The target is a sigma-70 subunit of RNA polymerase from Bacteroidota, a member of the protein family that directs the polymerase to promoters.

Target sequence: MLSSEDLQLIDGCKSGKRQFQNLLYQRYFRRMFAVCLRYSNNQVEAEDILQEAFVKVFRSISSYTGNGSFEGWIKRIMINTSLTQYQKNKKMGISVDLEIVEPYLSDVDEKADQTGVATSLSADQLNGLIQKLPEGYKHVFSMYALDGFTHQEIADSLGININTSKSQLSKARRYLQKEIEKLTENTR

The site is mostly helical. It includes a nonpolar surface formed by target residues A123, L126, I130, F141, L146, L176 and I180, with the T119–S122 loop alongside and polar residues such as R30, R31, R173 and Q177 around it. The binder is a 64-residue minibinder that meets this site with two helices.

Starting design: MDEEDKKFLKKIKLYLKILLHLLENFAKSDDADGRDEIRTAITMIAHLIVSEIYQYIKRKKRKR

A model of the two together, with the target as the first chain:
């Protein structure tokens, strides 16, 4: 159910009023930037996708019927805009098993117990690992694990078959597990 | 317990500690953006835990 504040915001945006468009953008831009970043290669690409997607939000808001969450509706536009850019890039690109070159990793906050195992990875550090996934793995992992797409929906959206979607999910999981292990020190 | 079992338990213990820390931080968060960031990390760790368990079970069945 939408709050009274959300309904006022939506109605203002449907009327094309710029002050309400700015308020809507300010309310959602940080969360939606995080979504775009999960589907892009770098911050500049994510910013470009975010701006393009918000233009689509404002042009399409009359189509929002109130079915499902409004944030979910916005998120779907963000994801779809990101996937369109991915498909354009894929015309030349390949989904490959790349050895990951040096991700930028934050220091582990502490080695908290006597085993020397790091136990306090932040949400920011963990989300950063998603960012360092190879592009094809990142899209499949984000769509399936984070955003609730089925393997069939992923296959259709990315132009791959279902078995490729499953294989890339498995590879993404293994990559993330290895990166978490690298952040922890071995004990003897 | 064999070396493979010890390795598995060590990994699961690590992931569960990370998950517990994330859940505690989620419970303390009252900012929508911060809660979304933590929820994303929780979801990621949950998927890795499930994957590790399935891999372990598969390896044990193949060695049988």
């Amino acid at each position: 159910m939408l709050s009274s504040e959300d309904l006022q915001l939506i109605d203002g945006c449907k009327s094309g009023k710029r002050q309400f468009q700015n308020l809507l953008y300010q309310r959602y831009f940080r969360r939606m930037f995080a979504v775009c970043l999960r589907y892009s290669n770098n911050q500049v690409e994510a910013e470009d996708i975010l701006q393009e997607a918000f233009v689509k939000v404002f042009r399409s808001i009359s189509s929002y019927t109130g079915n499902g969450s409004f944030e979910g509706w916005i998120k779907r536009i963000m994801i779809n805009t990101s996937l369109t850019q991915y498909q354009k890039n894929k015309k030349m690109g390949i989904s490959v098993d790349l050895e990951i070159v040096e991700p930028y990793l934050s220091d582990v906050d502490e080695k908290a117990d006597q085993t020397g195992v790091a136990t306090s990875l932040s949400a920011d550090q963990l989300n950063g690992l998603i960012q360092k996934l190879p592009e094809g793995y990142k899209h499949v992992f984000s769509m399936y694990a984070l955003d609730g797409f089925t393997h069939q929906e992923i296959a259709d959206s990315l132009g791959i078959n279902i078995n490729t979607s499953k294989s890339q999910l498995s590879k993404a999981r293994r990559y993330l597990q290895k990166e978490i292990e690298k952040l922890t020190e071995n004990t003897r | 317990m064999d070396e493979e079992d010890k390795k598995f338990l060590k990994k699961i213990k690590l992931y569960l500690k990370i998950l517990l820390h994330l859940l505690e931080n989620f419970a303390k968060s009252d900012d929508a953006d911060g809660r979304d960031e933590i929820r994303t990390a929780i979801t990621m760790i949950a998927h890795l835990i499930v994957s590790e368990i399935y891999q372990y079970i598969k390896r044990k069945k193949r060695k049988r």

All structures and binding outcomes here are computed, and none is measured. Each mutant is made from, and compared with, the baseline, meaning the best design so far. Substitutions always refer to the binder.

## Mutant 1: L22V/I45L

Next to the baseline, L22V/I45L is predicted to bind worse. In helix 1, L22 rests against target A123 and L126, whereas the shorter valine only grazes target L121 and L126. In helix 2, residue 45 meets target L126 as either isoleucine or leucine. Lost reach at 22 is the likelier cause, though the pair does not isolate it. The starting design stays.

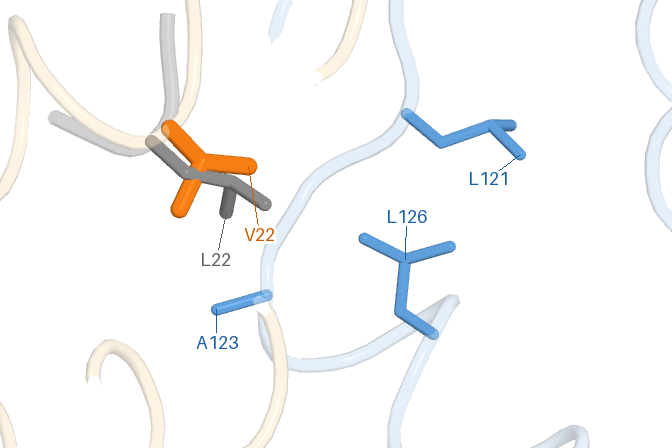
L22V near target L121, A123 and L126, with the old side chain in gray, the new one in orange and target residues in blue. Throughout, dashed lines are the polar contacts of just the one model drawn; a bond that most other predictions lack is treated as absent in the text.

## Mutant 2: Q55K

Following Q55K, predicted binding is enhanced. Q55, in helix 2, only brushes target R174, and the lysine makes no lasting contact. Binder K11 also loses its salt bridge to target E181. The contacts do not explain the gain, but Q55K becomes the baseline.

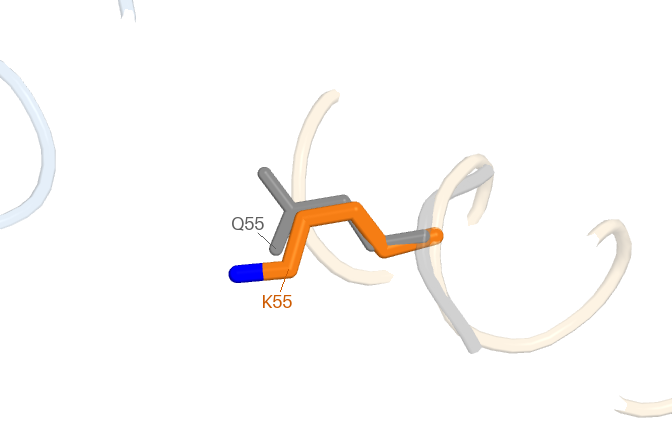
Q55K, with the old binder laid onto the new pose and no target residue close enough to draw.

## Mutant 3: H47W/K55E

What H47W/K55E does to modelled binding is improve it. H47, in helix 2, lies against target F141, Y144, A145, L169 and R173 and hydrogen-bonds to R173. Tryptophan gives up that bond and the Y144 contact but keeps the other neighbors, and its larger ring plausibly covers this mostly nonpolar patch better. E55 just reaches target R173, while binder S51 loses hold of R173 and binder L48 of target Q177. Both substitutions are carried forward, their shares of the gain unresolved here.

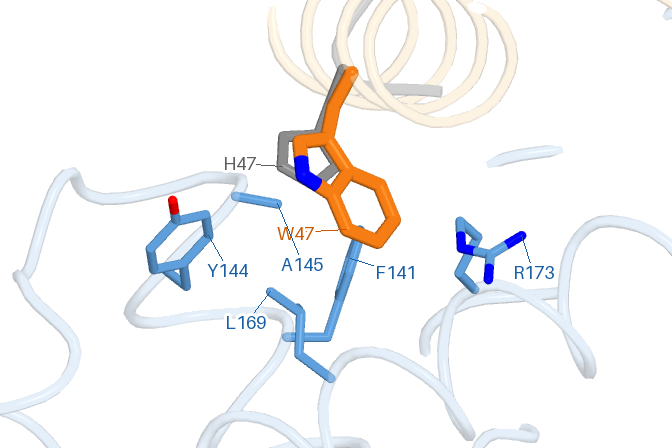
H47W among target F141, Y144, A145, L169 and R173.

## Mutant 4: E52M

With E52M, predicted binding holds steady. E52, in helix 2, hydrogen-bonds to target Q177. Methionine leans against that residue instead, and binder K11 regains its salt bridge to target E181. The hydrogen bond appears replaceable, and the baseline keeps E52.

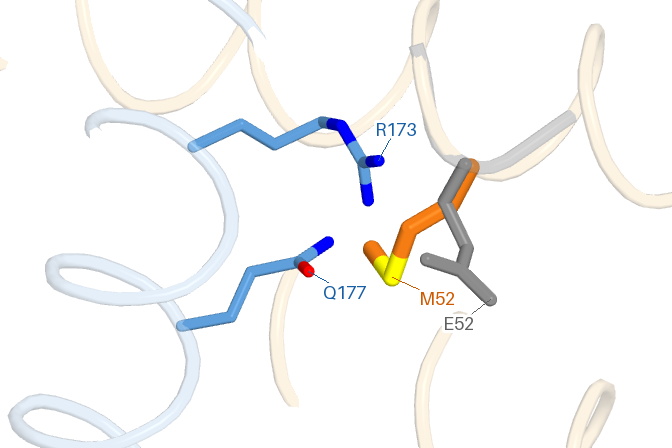
E52M beside target R173 and Q177.

## Mutant 5: E52Q

The E52Q mutant's computed grip is about as tight as before. Glutamine preserves the hydrogen bond to target Q177 without the charge, and the bridge from binder K11 to target E181 again returns. Position 52 seems not to need an acid. The baseline is unchanged.

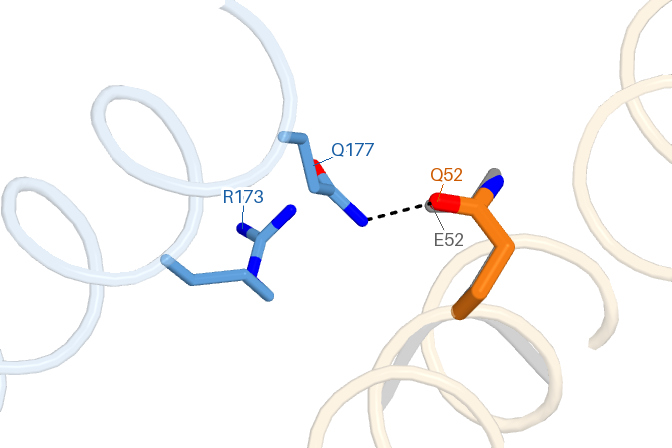
E52Q beside target R173 and Q177.

## Mutant 6: L14G/L48F

Next to the baseline, L14G/L48F is predicted to bind far worse. Glycine removes the contact between L14, in helix 1, and target T184, and binder I18 loses target L121. In helix 2, L48 touches target R173, while phenylalanine also reaches F141, L176, Q177 and I180. Binder W47 picks up target Y144. Glycine may loosen helix 1, or the ring may crowd the interface; either way, the added contacts do not rescue the pair, and it is dropped.

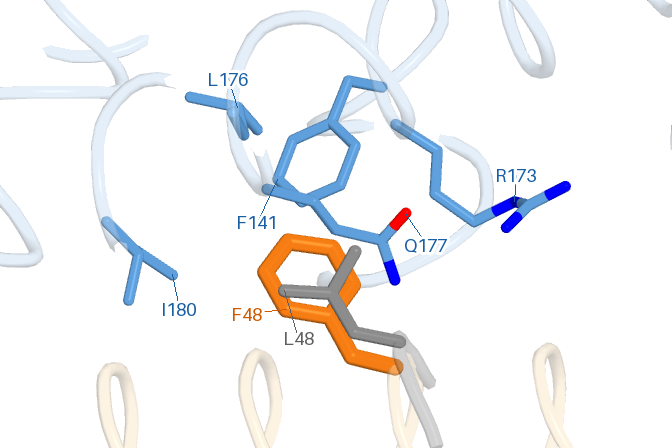
L48F among target F141, R173, L176, Q177 and I180.

## Mutant 7: M44D

Following M44D, predicted binding is greatly reduced. M44, in the middle of helix 2, nestles among target L126, I130, F141 and L176. With aspartate, the complex cannot be modelled reliably, so its contacts are unknown. A short, charged side chain would probably leave this pocket underfilled and be costly to strip of water. M44 stays.

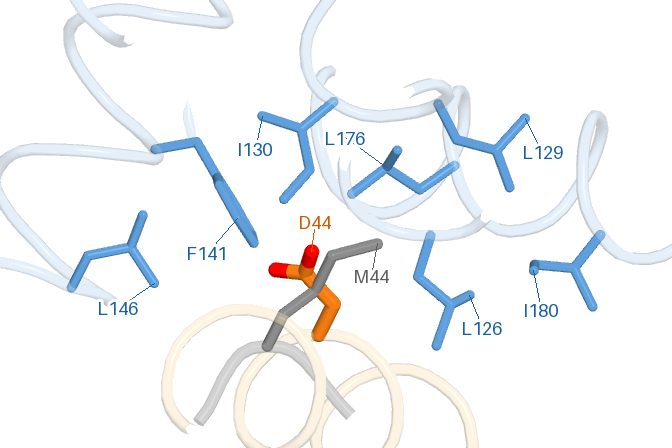
M44D with nearby target residues including L126, I130, F141 and L176.

## Mutant 8: K10Q/L22S

What K10Q/L22S does to modelled binding is weaken it. Residue 10, in helix 1, has no stable target contact in either form. Serine at 22 loses target A123 and only skims L126. As with valine, a shorter side chain accompanies a loss, suggesting that this spot needs leucine's nonpolar reach. Neither substitution is kept.

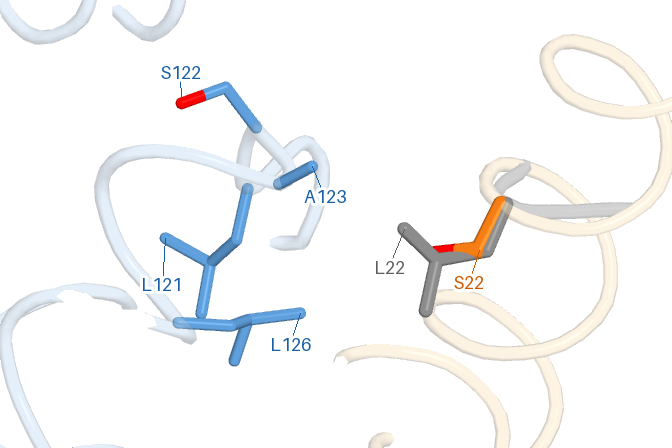
L22S near target L121, S122, A123 and L126.

## Mutant 9: E55K

With E55K, predicted binding stays about level. The faint contact between E55 and target R173 gives way to a lysine near that like charge, and binder L48 regains target Q177. Since undoing K55E costs little, H47W probably supplied most of the gain in mutant 3. The baseline retains E55.

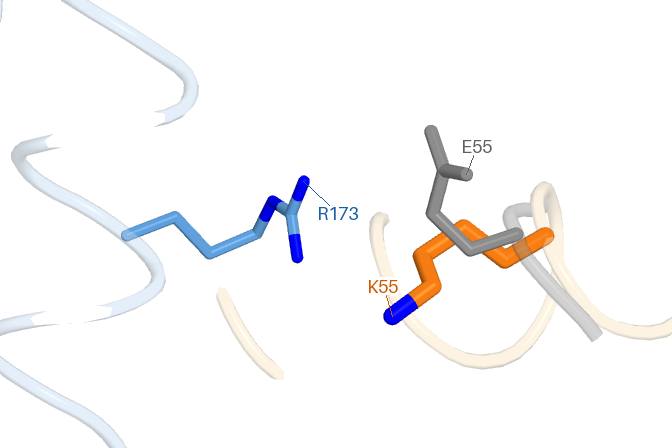
E55K near target R173.

## Mutant 10: D33E/E52D

The D33E/E52D mutant's computed grip is looser than before. D33, early in helix 2, forms salt bridges with target R30 and R31, but the longer glutamate holds only R30. D52 keeps the hydrogen bond to target Q177 and adds a salt bridge to R173, and binder L48 again meets Q177. Given the tolerance seen at 52, the lost R31 bridge is the more likely cause. The pair is set aside.

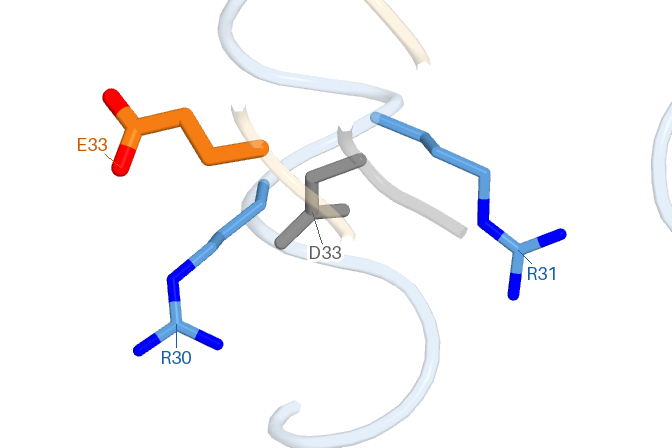
D33E beside target R30 and R31.

## Mutant 11: M44Y

Next to the baseline, M44Y is predicted to bind far worse. Tyrosine touches the same target residues as methionine and adds a hydrogen bond to the L126 backbone, while binder E52 gains a bridge to target R173. However, binder I18 and I38 lose target L121 and A123, respectively, as though the rigid ring props the helices away. Together with M44D, this suggests a pocket selective for both shape and nonpolar character. M44 remains.

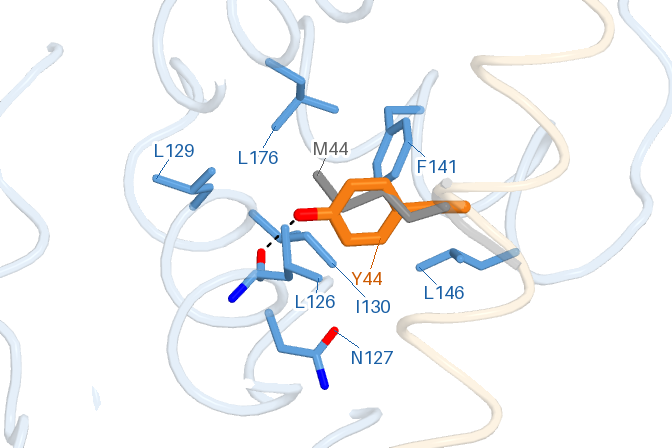
M44Y with surrounding target residues including L126, I130, F141 and L176.

## Mutant 12: Y15F/I45L

Following Y15F/I45L, predicted binding is essentially unaltered. In helix 1, Y15 hydrogen-bonds to target Q177; phenylalanine, lacking the hydroxyl, lies against Q177 and I180. L45 maintains the contact with target L126, and binder E52 bridges to target R173. The apparent tolerance of I45L points further toward L22V as the liability in mutant 1. The baseline stands.

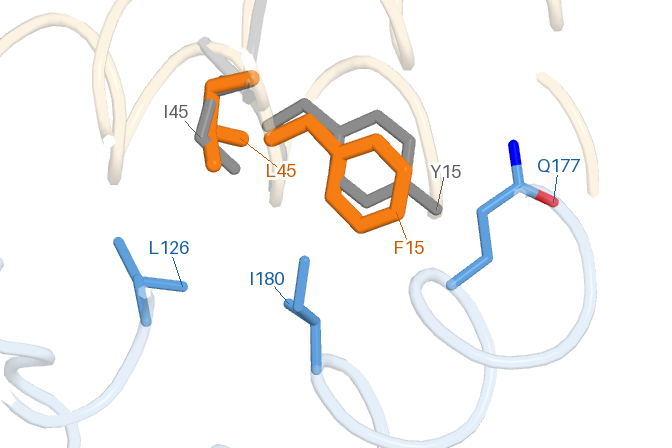
Y15F/I45L with target L126, Q177 and I180.

## Mutant 13: D33E/W47H

What D33E/W47H does to modelled binding is reduce it. E33 again keeps target R30 and loses R31. Histidine retains tryptophan's neighbors and recovers target Y144, while binder L48 and S51 regain target Q177 and R173, respectively. Earlier mutants make both substitutions plausible contributors to the loss, and this pair cannot separate them. D33 and W47 stay.

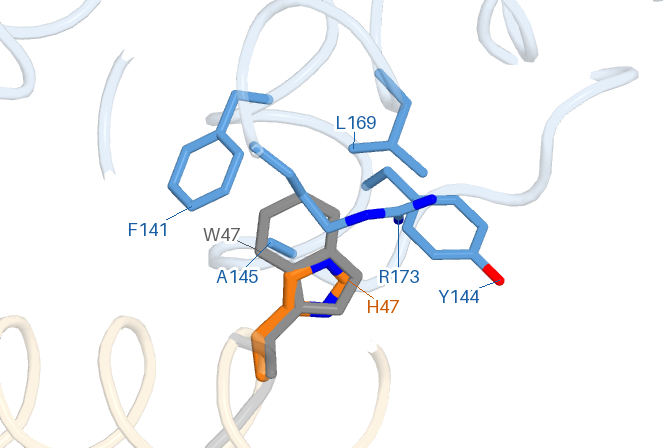
W47H among target F141, Y144, A145, L169 and R173.

## Mutant 14: L48M

With L48M, predicted binding shows little change. Methionine trades leucine's contact with target R173 for L176, Q177 and I180, and binder E52 forms a salt bridge to R173. A flexible nonpolar side chain of similar size seems to serve equally well. L48 is retained.

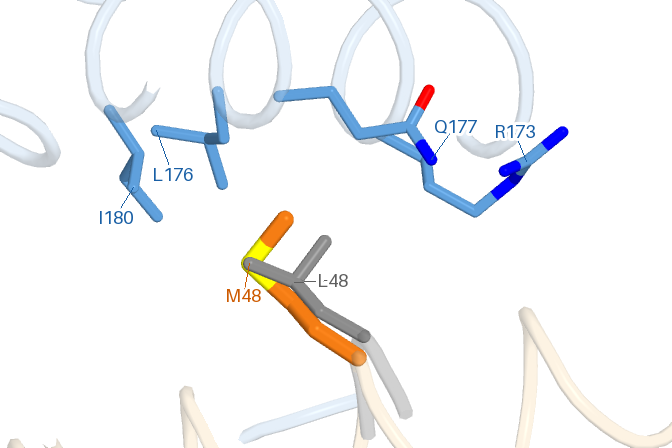
L48M near target R173, L176, Q177 and I180.

## Mutant 15: I45M/E52D

The I45M/E52D mutant's computed grip is much the same as before. M45 keeps target L126 and extends to I180, and binder Y15 settles against target Q177. D52 again engages target R173 and Q177. This apparent tolerance of E52D strengthens the case against D33E in mutant 10. The baseline does not change.

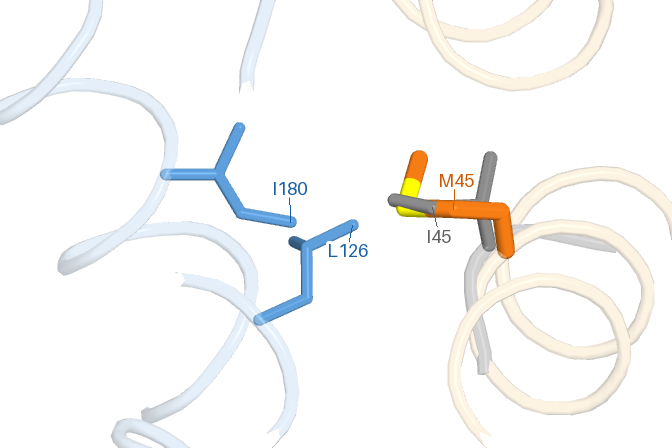
I45M beside target L126 and I180.

## Mutant 16: K11H/A41S

Next to the baseline, K11H/A41S is predicted to bind worse. K11, in helix 1, only brushes target Q177 and E181, whereas histidine touches and hydrogen-bonds to E181. A41, in helix 2, sits against target A123 and L126; serine keeps both and adds hydrogen bonds to N127 and the A123 backbone. These bonds may not repay the cost of burying a hydroxyl, but the histidine could also be responsible. Both substitutions are dropped.

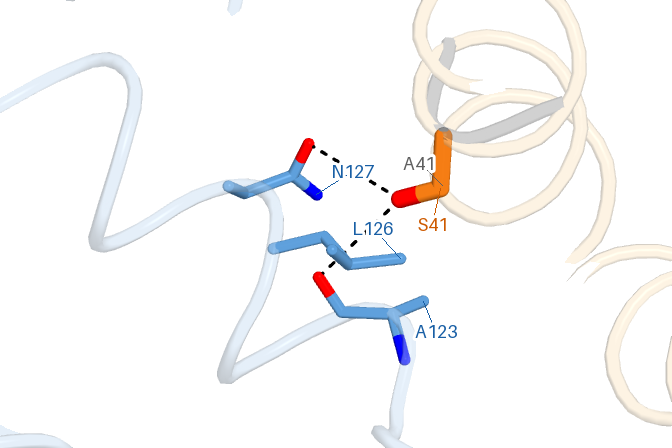
A41S beside target A123, L126 and N127.

## Mutant 17: L14I

Following L14I, predicted binding is about the same. Isoleucine meets target T184 just as leucine does, suggesting that the branching of this nonpolar side chain matters little. The baseline keeps L14.

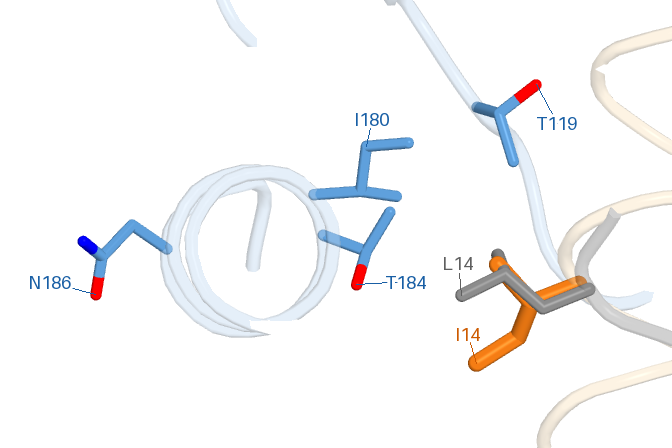
L14I near target T119, I180, T184 and N186.

## Mutant 18: W47I/L48T

What W47I/L48T does to modelled binding is reduce it sharply. In the baseline, W47 covers target F141, A145, L169 and R173, and L48 also touches R173. The mutant yields no trustworthy placement. Two smaller, beta-branched residues side by side may both strip away packing and weaken helix 2, though their effects cannot be told apart. Neither is kept.

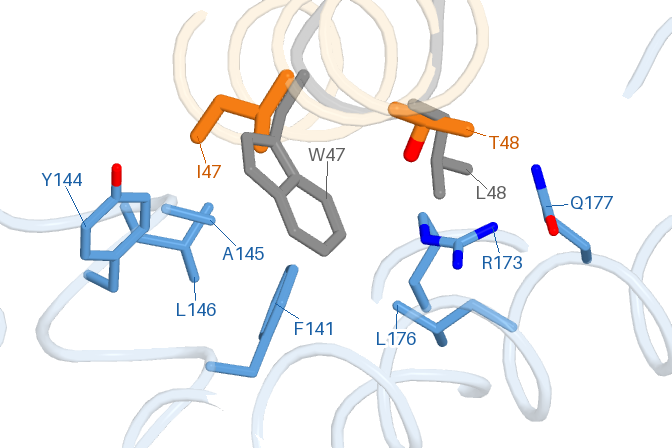
W47I/L48T laid onto the earlier design's pose, near target residues including F141, A145, R173 and L176.

## The final design

The best design overall is mutant 3, which differs from the start by H47W/Q55E. It is predicted to bind far better than the starting design, with a confidently modelled interface.

Final sequence: MDEEDKKFLKKIKLYLKILLHLLENFAKSDDADGRDEIRTAITMIAWLIVSEIYEYIKRKKRKR

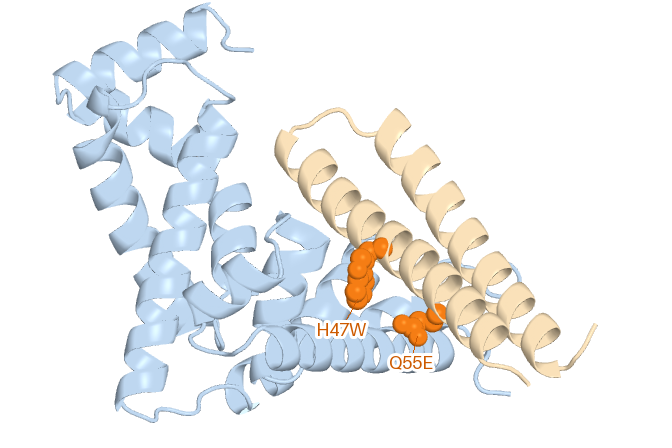
The whole final complex, with the target in pale blue, the binder in pale orange and the side chains that differ from the start as orange spheres.

## What this target wants

The predictions favor a nonpolar interface centered on helix 2. The clearest preference is for methionine at 44, among target L126, I130, F141 and L176, where both aspartate and tyrosine cause large losses. Beside it, tryptophan is favored at 47, over target F141, A145, L169 and R173. On the evidence of paired substitutions, the predictions also favor leucine at 22, against target A123 and L126, and aspartate at 33, bridging target R30 and R31. Alanine is the safer choice at 41.

Other positions allow more freedom: leucine or isoleucine at 14, an aromatic ring at 15, isoleucine, leucine or methionine at 45, and leucine or methionine at 48. Position 52 accepts acidic, amide or methionine side chains, and 55 accepts either charge.

The predictions disfavor charge or a bulky ring at 44, shorter side chains at 22, shrinking 47 and 48 together, and combining glycine at 14 with phenylalanine at 48. Extra hydrogen bonds and salt bridges bring no dependable gain in predicted binding, so the fit of the nonpolar side chains comes first.